Recognition of a HigA family antidote protein by a nanobody

The target was an addiction module antidote protein of the HigA family, from Bacteroidota. Its largely helical site mixes nonpolar side chains with charged ones, mostly glutamates. A binder must cover the oily patches while compensating any charges it removes from water.

Target sequence: MSTYKVIGNDGRELRPAFPTHPGEVLEMELEARELKKSSFAMDLRMYPSHFSDILKGRRGISAAIALKLEKALGIDAAFWLRMQMDYDLAIERQKLVEA

Starting nanobody: QVQLQESGGGLVAAGGSLRLSCAASGNTFSIKTMGWYRQAPGKERELVASITIAGSTNYADSVKGRFTISRDNAKNTVYLAMASLKPEDTAVYYCAAATRYFPAGRILRVSDIDYWGQGTQVTVSS

Computed backbone of the complex, before any changes:
Amino acid sequence: MSTYKVIGNDGRELRPAFPTHPGEVLEMELEARELKKSSFAMDLRMYPSHFSDILKGRRGISAAIALKLEKALGIDAAFWLRMQMDYDLAIERQKLVEA
Amino acid sequence: QVQLQESGGGLVAAGGSLRLSCAASGNTFSIKTMGWYRQAPGKERELVASITIAGSTNYADSVKGRFTISRDNAKNTVYLAMASLKPEDTAVYYCAAATRYFPAGRILRVSDIDYWGQGTQVTVSS
């Protein structure tokens, strides 16, 4: 759910955070592990520009990329794909509300 | 808004085990990190364990090897399995949730918590 109104116990509108693109989590994991973005992209056999697009949320994580991330980071491929799906649905739902 | 509901607290003999649960409801997709804090009488609230939506965990040194945090993403529920309990583990245990991502190595502080549960009492008798 990307867009909706939630009224709190005090009667005020609550503003939910927008769902996170998996690239943001990936960037935080690389930072915590002290891994450089360009070196990591090369380890995945990816052009740095494609990897940068994923981190910035301009490109989604495919099943193939999710499997590469699972092997490299030990984080399940299903986690990456579920987060990508939630983000994509939130974007599309927002378009329907605004249309 | 997110509501956190703890369960599983109680009285247990030293050396025993308990399993705490915390179910999150409401706008739960915004939650990136959940965890458990505890507060004994006269003490400051301290982090026990935390876990991210990706499964990355942190533990306080005092509970490593005895406590295990886990997460069921489908149910938006976190668990704290507590084994080899000691009288010094006696405290009110609070479920906590943050909208920011705190993986292993990134310190989750009380000021980072966006939502708190009401707390559940754990008492370990000697």

Nothing was measured in the laboratory: structures were predicted, and each effect was judged from the modelled interface. Residues are numbered sequentially along each chain, without an antibody numbering scheme.

Mutant 1. The binder's Ser56, in CDR2, was changed to Ile. It had no defined contacts, since the starting nanobody could not be placed reliably. The predicted verdict was improved binding, and this became the working design. Ile56 lay against the target's Ile75, suggesting that a hydrophobic pairing helped settle the complex.

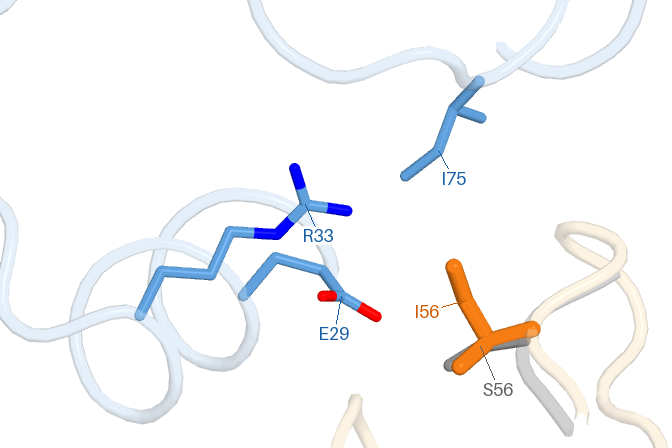
Ser56 to Ile near the target's Glu29, Arg33 and Ile75, with the old side chain gray, the new one orange and target residues blue. Here and below, any dashes link polar atoms that lie close in one sampled model; a bond that most other predictions lack is treated as absent in the text.

Mutant 2. Arg106 in CDR3, which had no consistent target contact, was changed to Pro. The substitution sharply reduced predicted binding. No reliable placement remained, perhaps because proline restricted the loop's backbone.

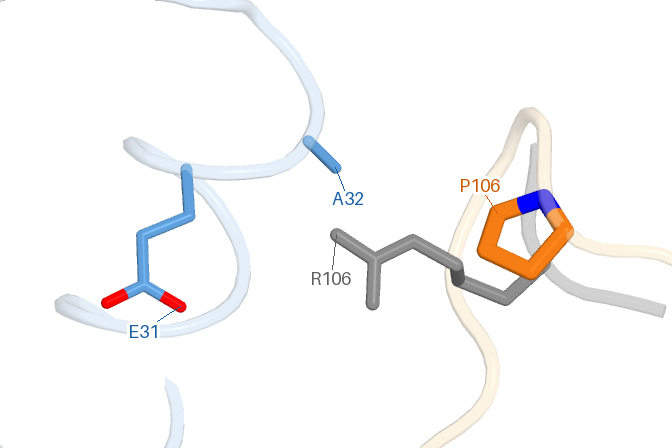
Arg106 to Pro near the target's Glu31 and Ala32.

Mutant 3. Tyr101 in CDR3 was changed to Asp. The tyrosine had rested on the target's Val25, Met28 and Glu29 and hydrogen-bonded to Glu29. Set against the working design, the mutant was far inferior in modelled binding. Its position became uncertain, probably because aspartate removed the ring and brought negative charge toward a glutamate.

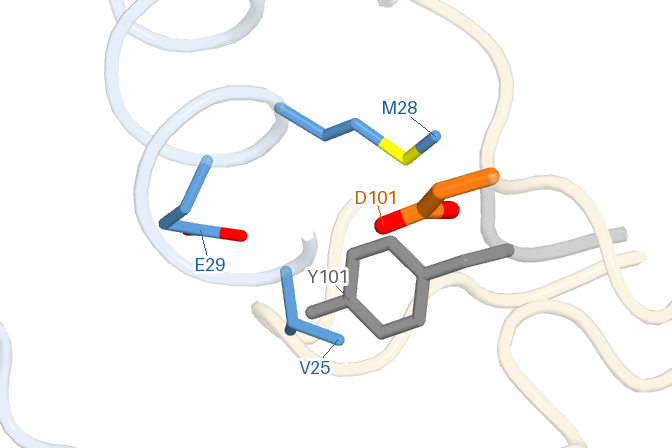
Tyr101 to Asp beside the target's Val25, Met28 and Glu29.

Mutant 4. Tyr101 to Lys was combined with Arg106 to Ile. Of the old residues, only the tyrosine had steady contacts, with the target's Val25, Met28 and Glu29. The complex was predicted to be much looser and had no dependable geometry. Losing the ring was a plausible cause, but the two effects could not be separated.

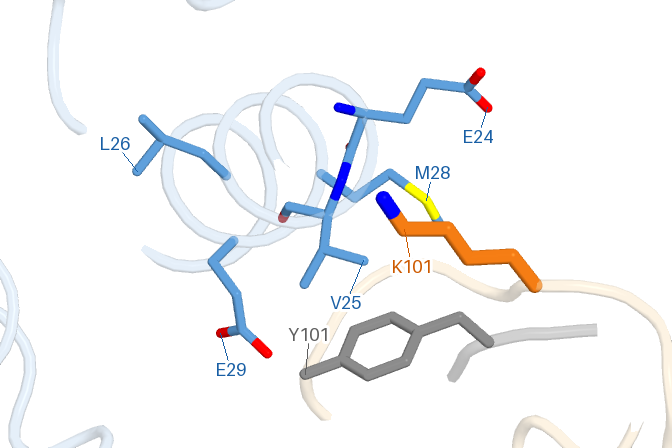
Tyr101 to Lys, laid onto the earlier pose, with target residues Glu24 through Leu26, Met28 and Glu29.

Mutant 5. Phe29 to Thr in CDR1 accompanied Pro103 to Gly in CDR3. The phenylalanine had touched the target's Pro19, and the proline its Met28, Glu29 and Ala32. Predicted binding improved, and both substitutions entered the working design. The nanobody shifted, with Thr29 grazing the target's Ala17, Phe18 and Thr20, and Gly103 brushing Glu29 and Ala32. The binder's Lys32 now met Met28, its Ala104 met Arg33, and its Arg106 hydrogen-bonded to the backbone of Glu31. The gain may have come from this reseating, though neither substitution could be credited alone.

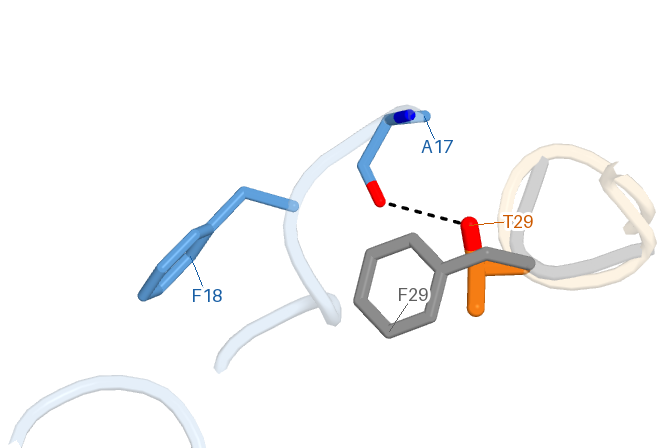
Phe29 to Thr near the target's Ala17 and Phe18, with the old binder laid onto the new pose.

Mutant 6. Ala104 in CDR3 was changed to Thr. The alanine had touched the target's Arg33 and made a backbone hydrogen bond with Glu29. The effect was a large reduction in expected binding. Yet Thr104 kept both interactions and added hydrogen bonds to both residues, so the contacts did not explain the loss.

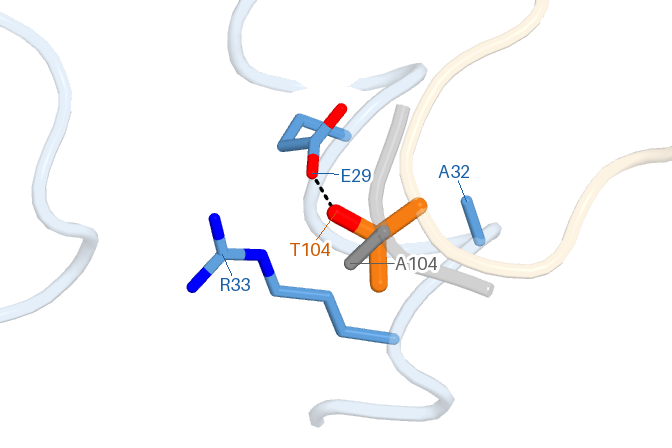
Ala104 to Thr beside the target's Glu29, Ala32 and Arg33.

Mutant 7. Ile53 in CDR2, which lay on the target's Val25, and Ala104, which engaged Glu29 and Arg33, were both changed to Tyr. Modelled binding was far inferior to that of the working design. No convincing arrangement emerged, and either large ring might have crowded the interface.

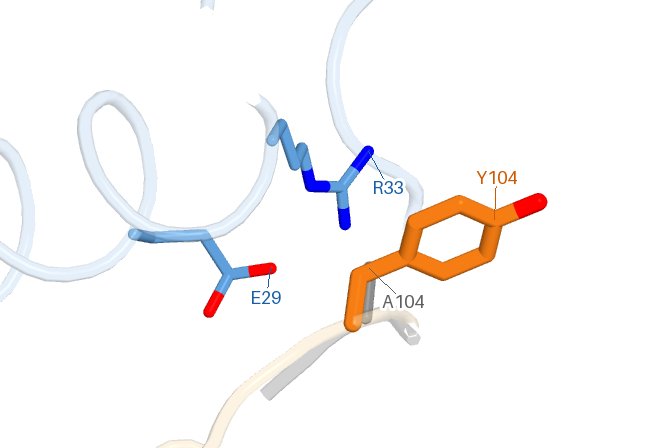
Ala104 to Tyr beside the target's Glu29 and Arg33.

Mutant 8. Lys32 in CDR1, which rested against the target's Met28, was changed to Phe. The complex was predicted to be much tighter, and this became the working design. Phe32 kept Met28 and also reached the target's Thr20. A broad, uncharged ring probably covered the methionine and threonine better than a flexible, charged chain could.

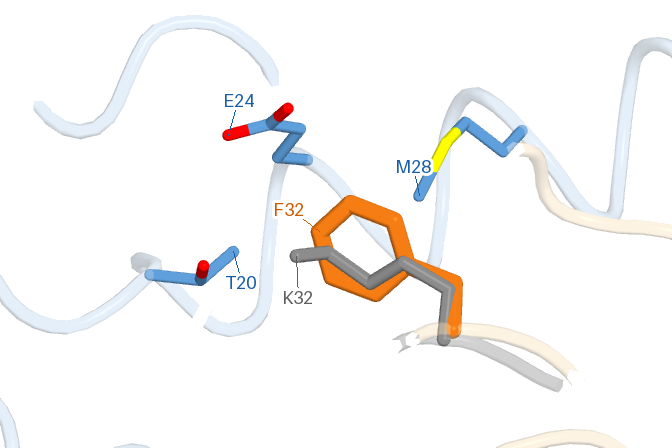
Lys32 to Phe near the target's Thr20, Glu24 and Met28.

Mutant 9. Ile53, by then nestled against the target's Val25, Phe79 and Met83, was changed to Phe. Predicted binding worsened greatly, and the nanobody could no longer be positioned with confidence. Both side chains are hydrophobic, so size or shape was the likely difficulty, as it may have been with tyrosine.

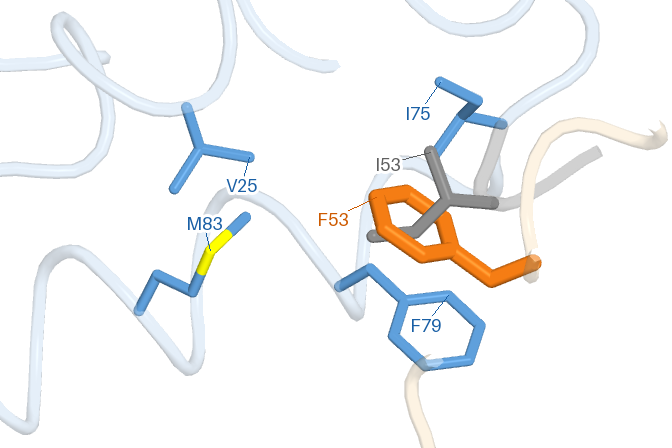
Ile53 to Phe among the target's Val25, Ile75, Phe79 and Met83.

Mutant 10. Ile107 in CDR3, which had no lasting target contact, was changed to Pro. The substitution reduced expected binding. Proline made no steady contact either, so any effect was presumably indirect, through loop shape.

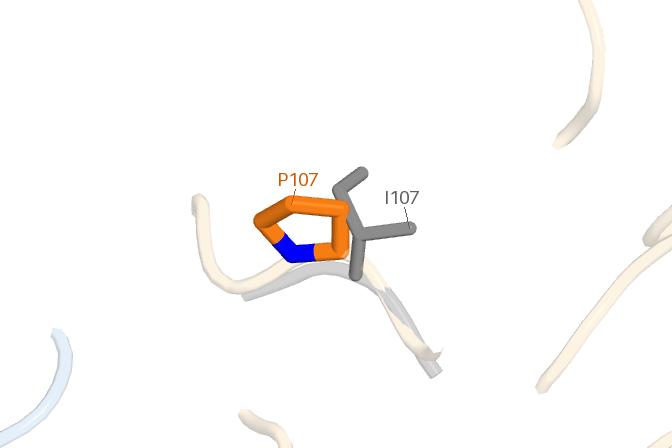
Ile107 to Pro, with no target residue close enough to be drawn.

Mutant 11. Phe102 to Ile was paired with Arg109 to Pro, at CDR3 positions without persistent target contacts. Compared with the working design, modelled binding was inferior. Neither new residue engaged the target consistently, leaving the loss unexplained.

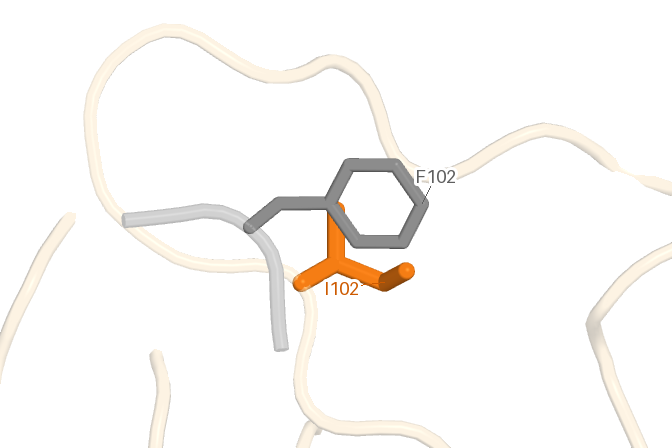
Phe102 to Ile, with no target residue near enough to show.

Mutant 12. Arg109, which had no regular partner on the target, was changed to Pro alone. The predicted complex was about as tight as before, and the substitution was not kept. Pro109 likewise made no steady contact. Its tolerance pointed to Phe102 to Ile as the likely liability in mutant 11.

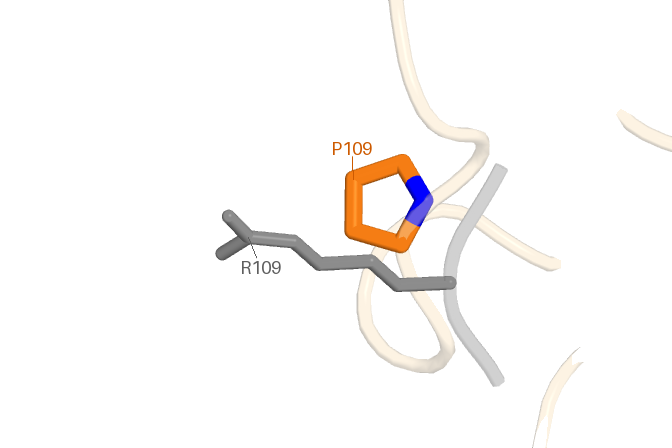
Arg109 to Pro, with no target residue within drawing range.

Mutant 13. Thr99 in CDR3, also without stable target contacts, was changed to Ser. Predicted binding held steady, and the working design retained threonine. Ser99 found no partner, while a new backbone hydrogen bond between the binder's Thr29 and the target's Thr20 brought no evident benefit.

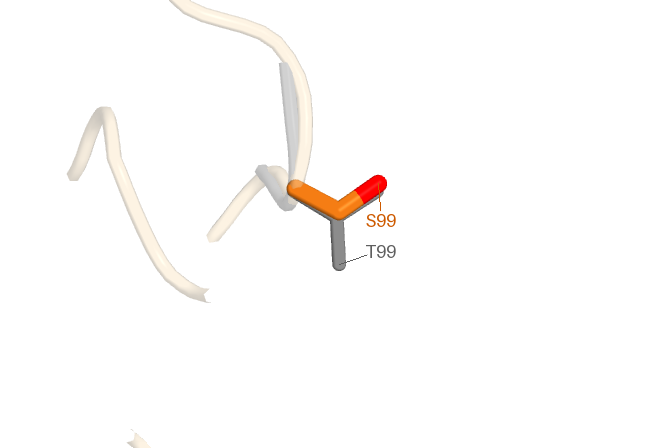
Thr99 to Ser, with no target residue close enough to appear.

Mutant 14. Tyr101, still lying across the target's Val25, Met28 and Glu29, was changed to Arg. This greatly reduced expected binding and left the placement unresolved. Arginine could in principle pair with Glu29, but positive charge apparently did not make up for the aromatic ring.

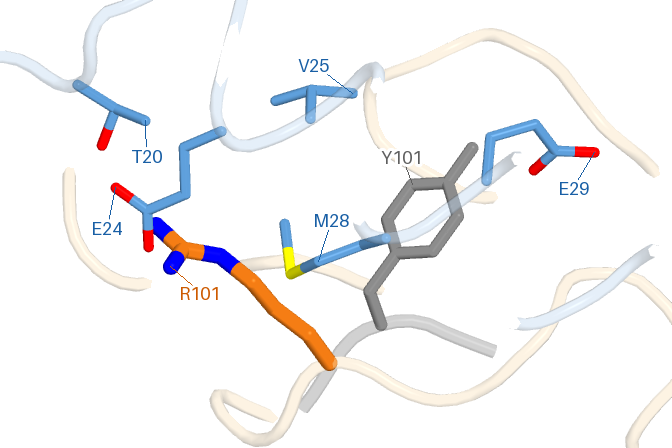
Tyr101 to Arg, laid onto the earlier pose, with the target's Thr20, Glu24, Val25, Met28 and Glu29.

Mutant 15. Phe32, which spanned the target's Thr20 and Met28, was changed to Leu. Against the working design, modelled binding proved inferior. Like the original lysine, Leu32 touched only Met28, suggesting that the ring's breadth mattered as well as its hydrophobicity.

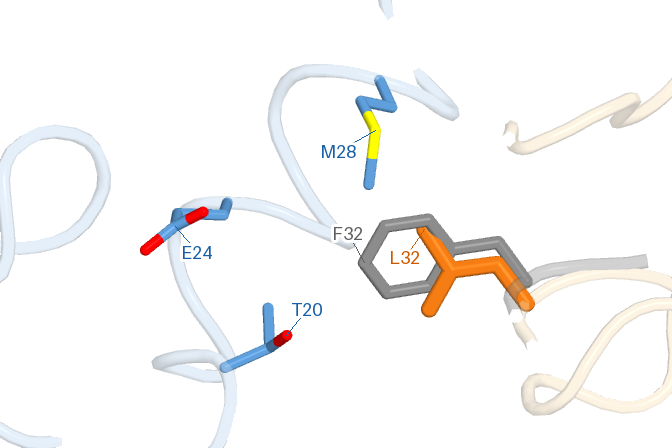
Phe32 to Leu near the target's Thr20, Glu24 and Met28.

Mutant 16. Tyr101, with its three target contacts and its hydrogen bond to Glu29, was changed to Asn. The complex was predicted to be far looser, with no settled orientation. Asparagine is neutral and can donate hydrogen bonds, so the shortcoming it shared with the charged replacements was probably the missing ring.

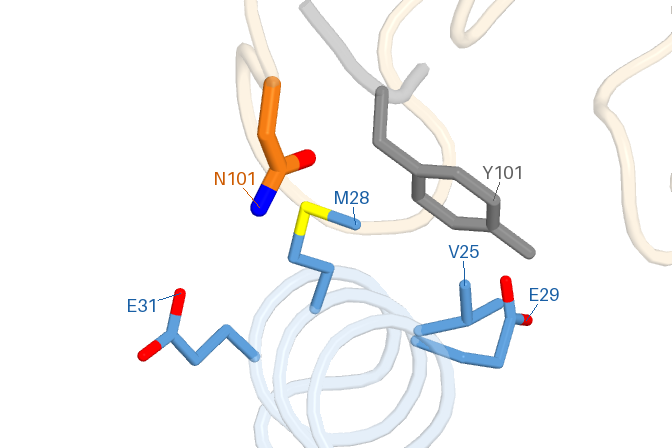
Tyr101 to Asn, laid onto the earlier pose, with the target's Val25, Met28, Glu29 and Glu31.

Mutant 17. Tyr101 to Arg was combined with Gly103 to Lys. The tyrosine had covered the target's Val25, Met28 and Glu29, while the glycine just skimmed Glu29 and Ala32. Predicted binding worsened greatly, and no trustworthy placement was found. Arg101 alone had done the same, so all that could be said of Lys103 was that it offered no rescue.

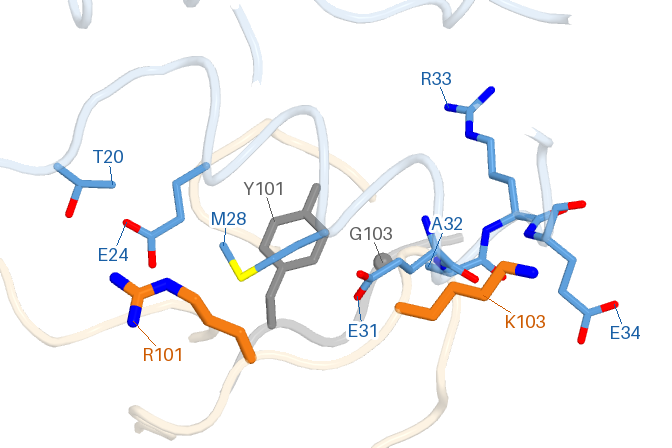
Tyr101 to Arg and Gly103 to Lys, laid onto the earlier pose, with the target's Thr20, Glu24, Met28 and Glu31 through Glu34.

The best design overall was mutant 8, carrying Phe29 to Thr, Lys32 to Phe, Ser56 to Ile and Pro103 to Gly. Its interface was modelled with confidence, and its predicted binding far exceeded that of the starting nanobody.

Final nanobody: QVQLQESGGGLVAAGGSLRLSCAASGNTTSIFTMGWYRQAPGKERELVASITIAGITNYADSVKGRFTISRDNAKNTVYLAMASLKPEDTAVYYCAAATRYFGAGRILRVSDIDYWGQGTQVTVSS

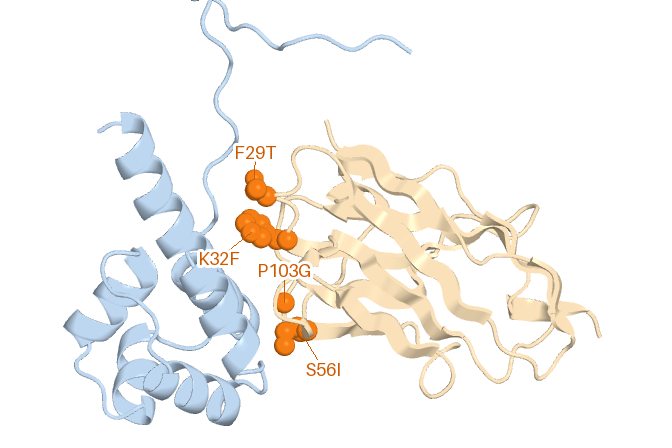
The final complex, with the target pale blue, the binder pale orange and side chains that differ from the start as orange spheres.

For this target, the predictions favored two aromatic residues in the binder: Tyr101, covering the target's Val25 and Met28 while hydrogen-bonding to Glu29, and Phe32, spanning Thr20 and Met28. They favored compact nonpolar side chains in CDR2, with Ile53 against the target's Val25, Phe79 and Met83, Ala54 (never varied) against Ile75 and Phe79, and Ile56 against Glu29 and Ile75.

Small residues were favored as a pair at binder positions 29 and 103, with Thr29 resting on the target's Ala17. Alanine was preferred at 104, beside the target's Glu29 and Arg33. In the final model, the binder's Arg106 formed a salt bridge with Glu34 and hydrogen bonds to the backbone of Glu31 and Ala32.

The predictions disfavored charged or small polar residues at binder position 101, rings at 53, lysine or leucine at 32, threonine at 104, and proline at 106 or 107. Extra hydrogen bonds were no guarantee of improvement, and CDR3 residues without target contacts were not always free to change.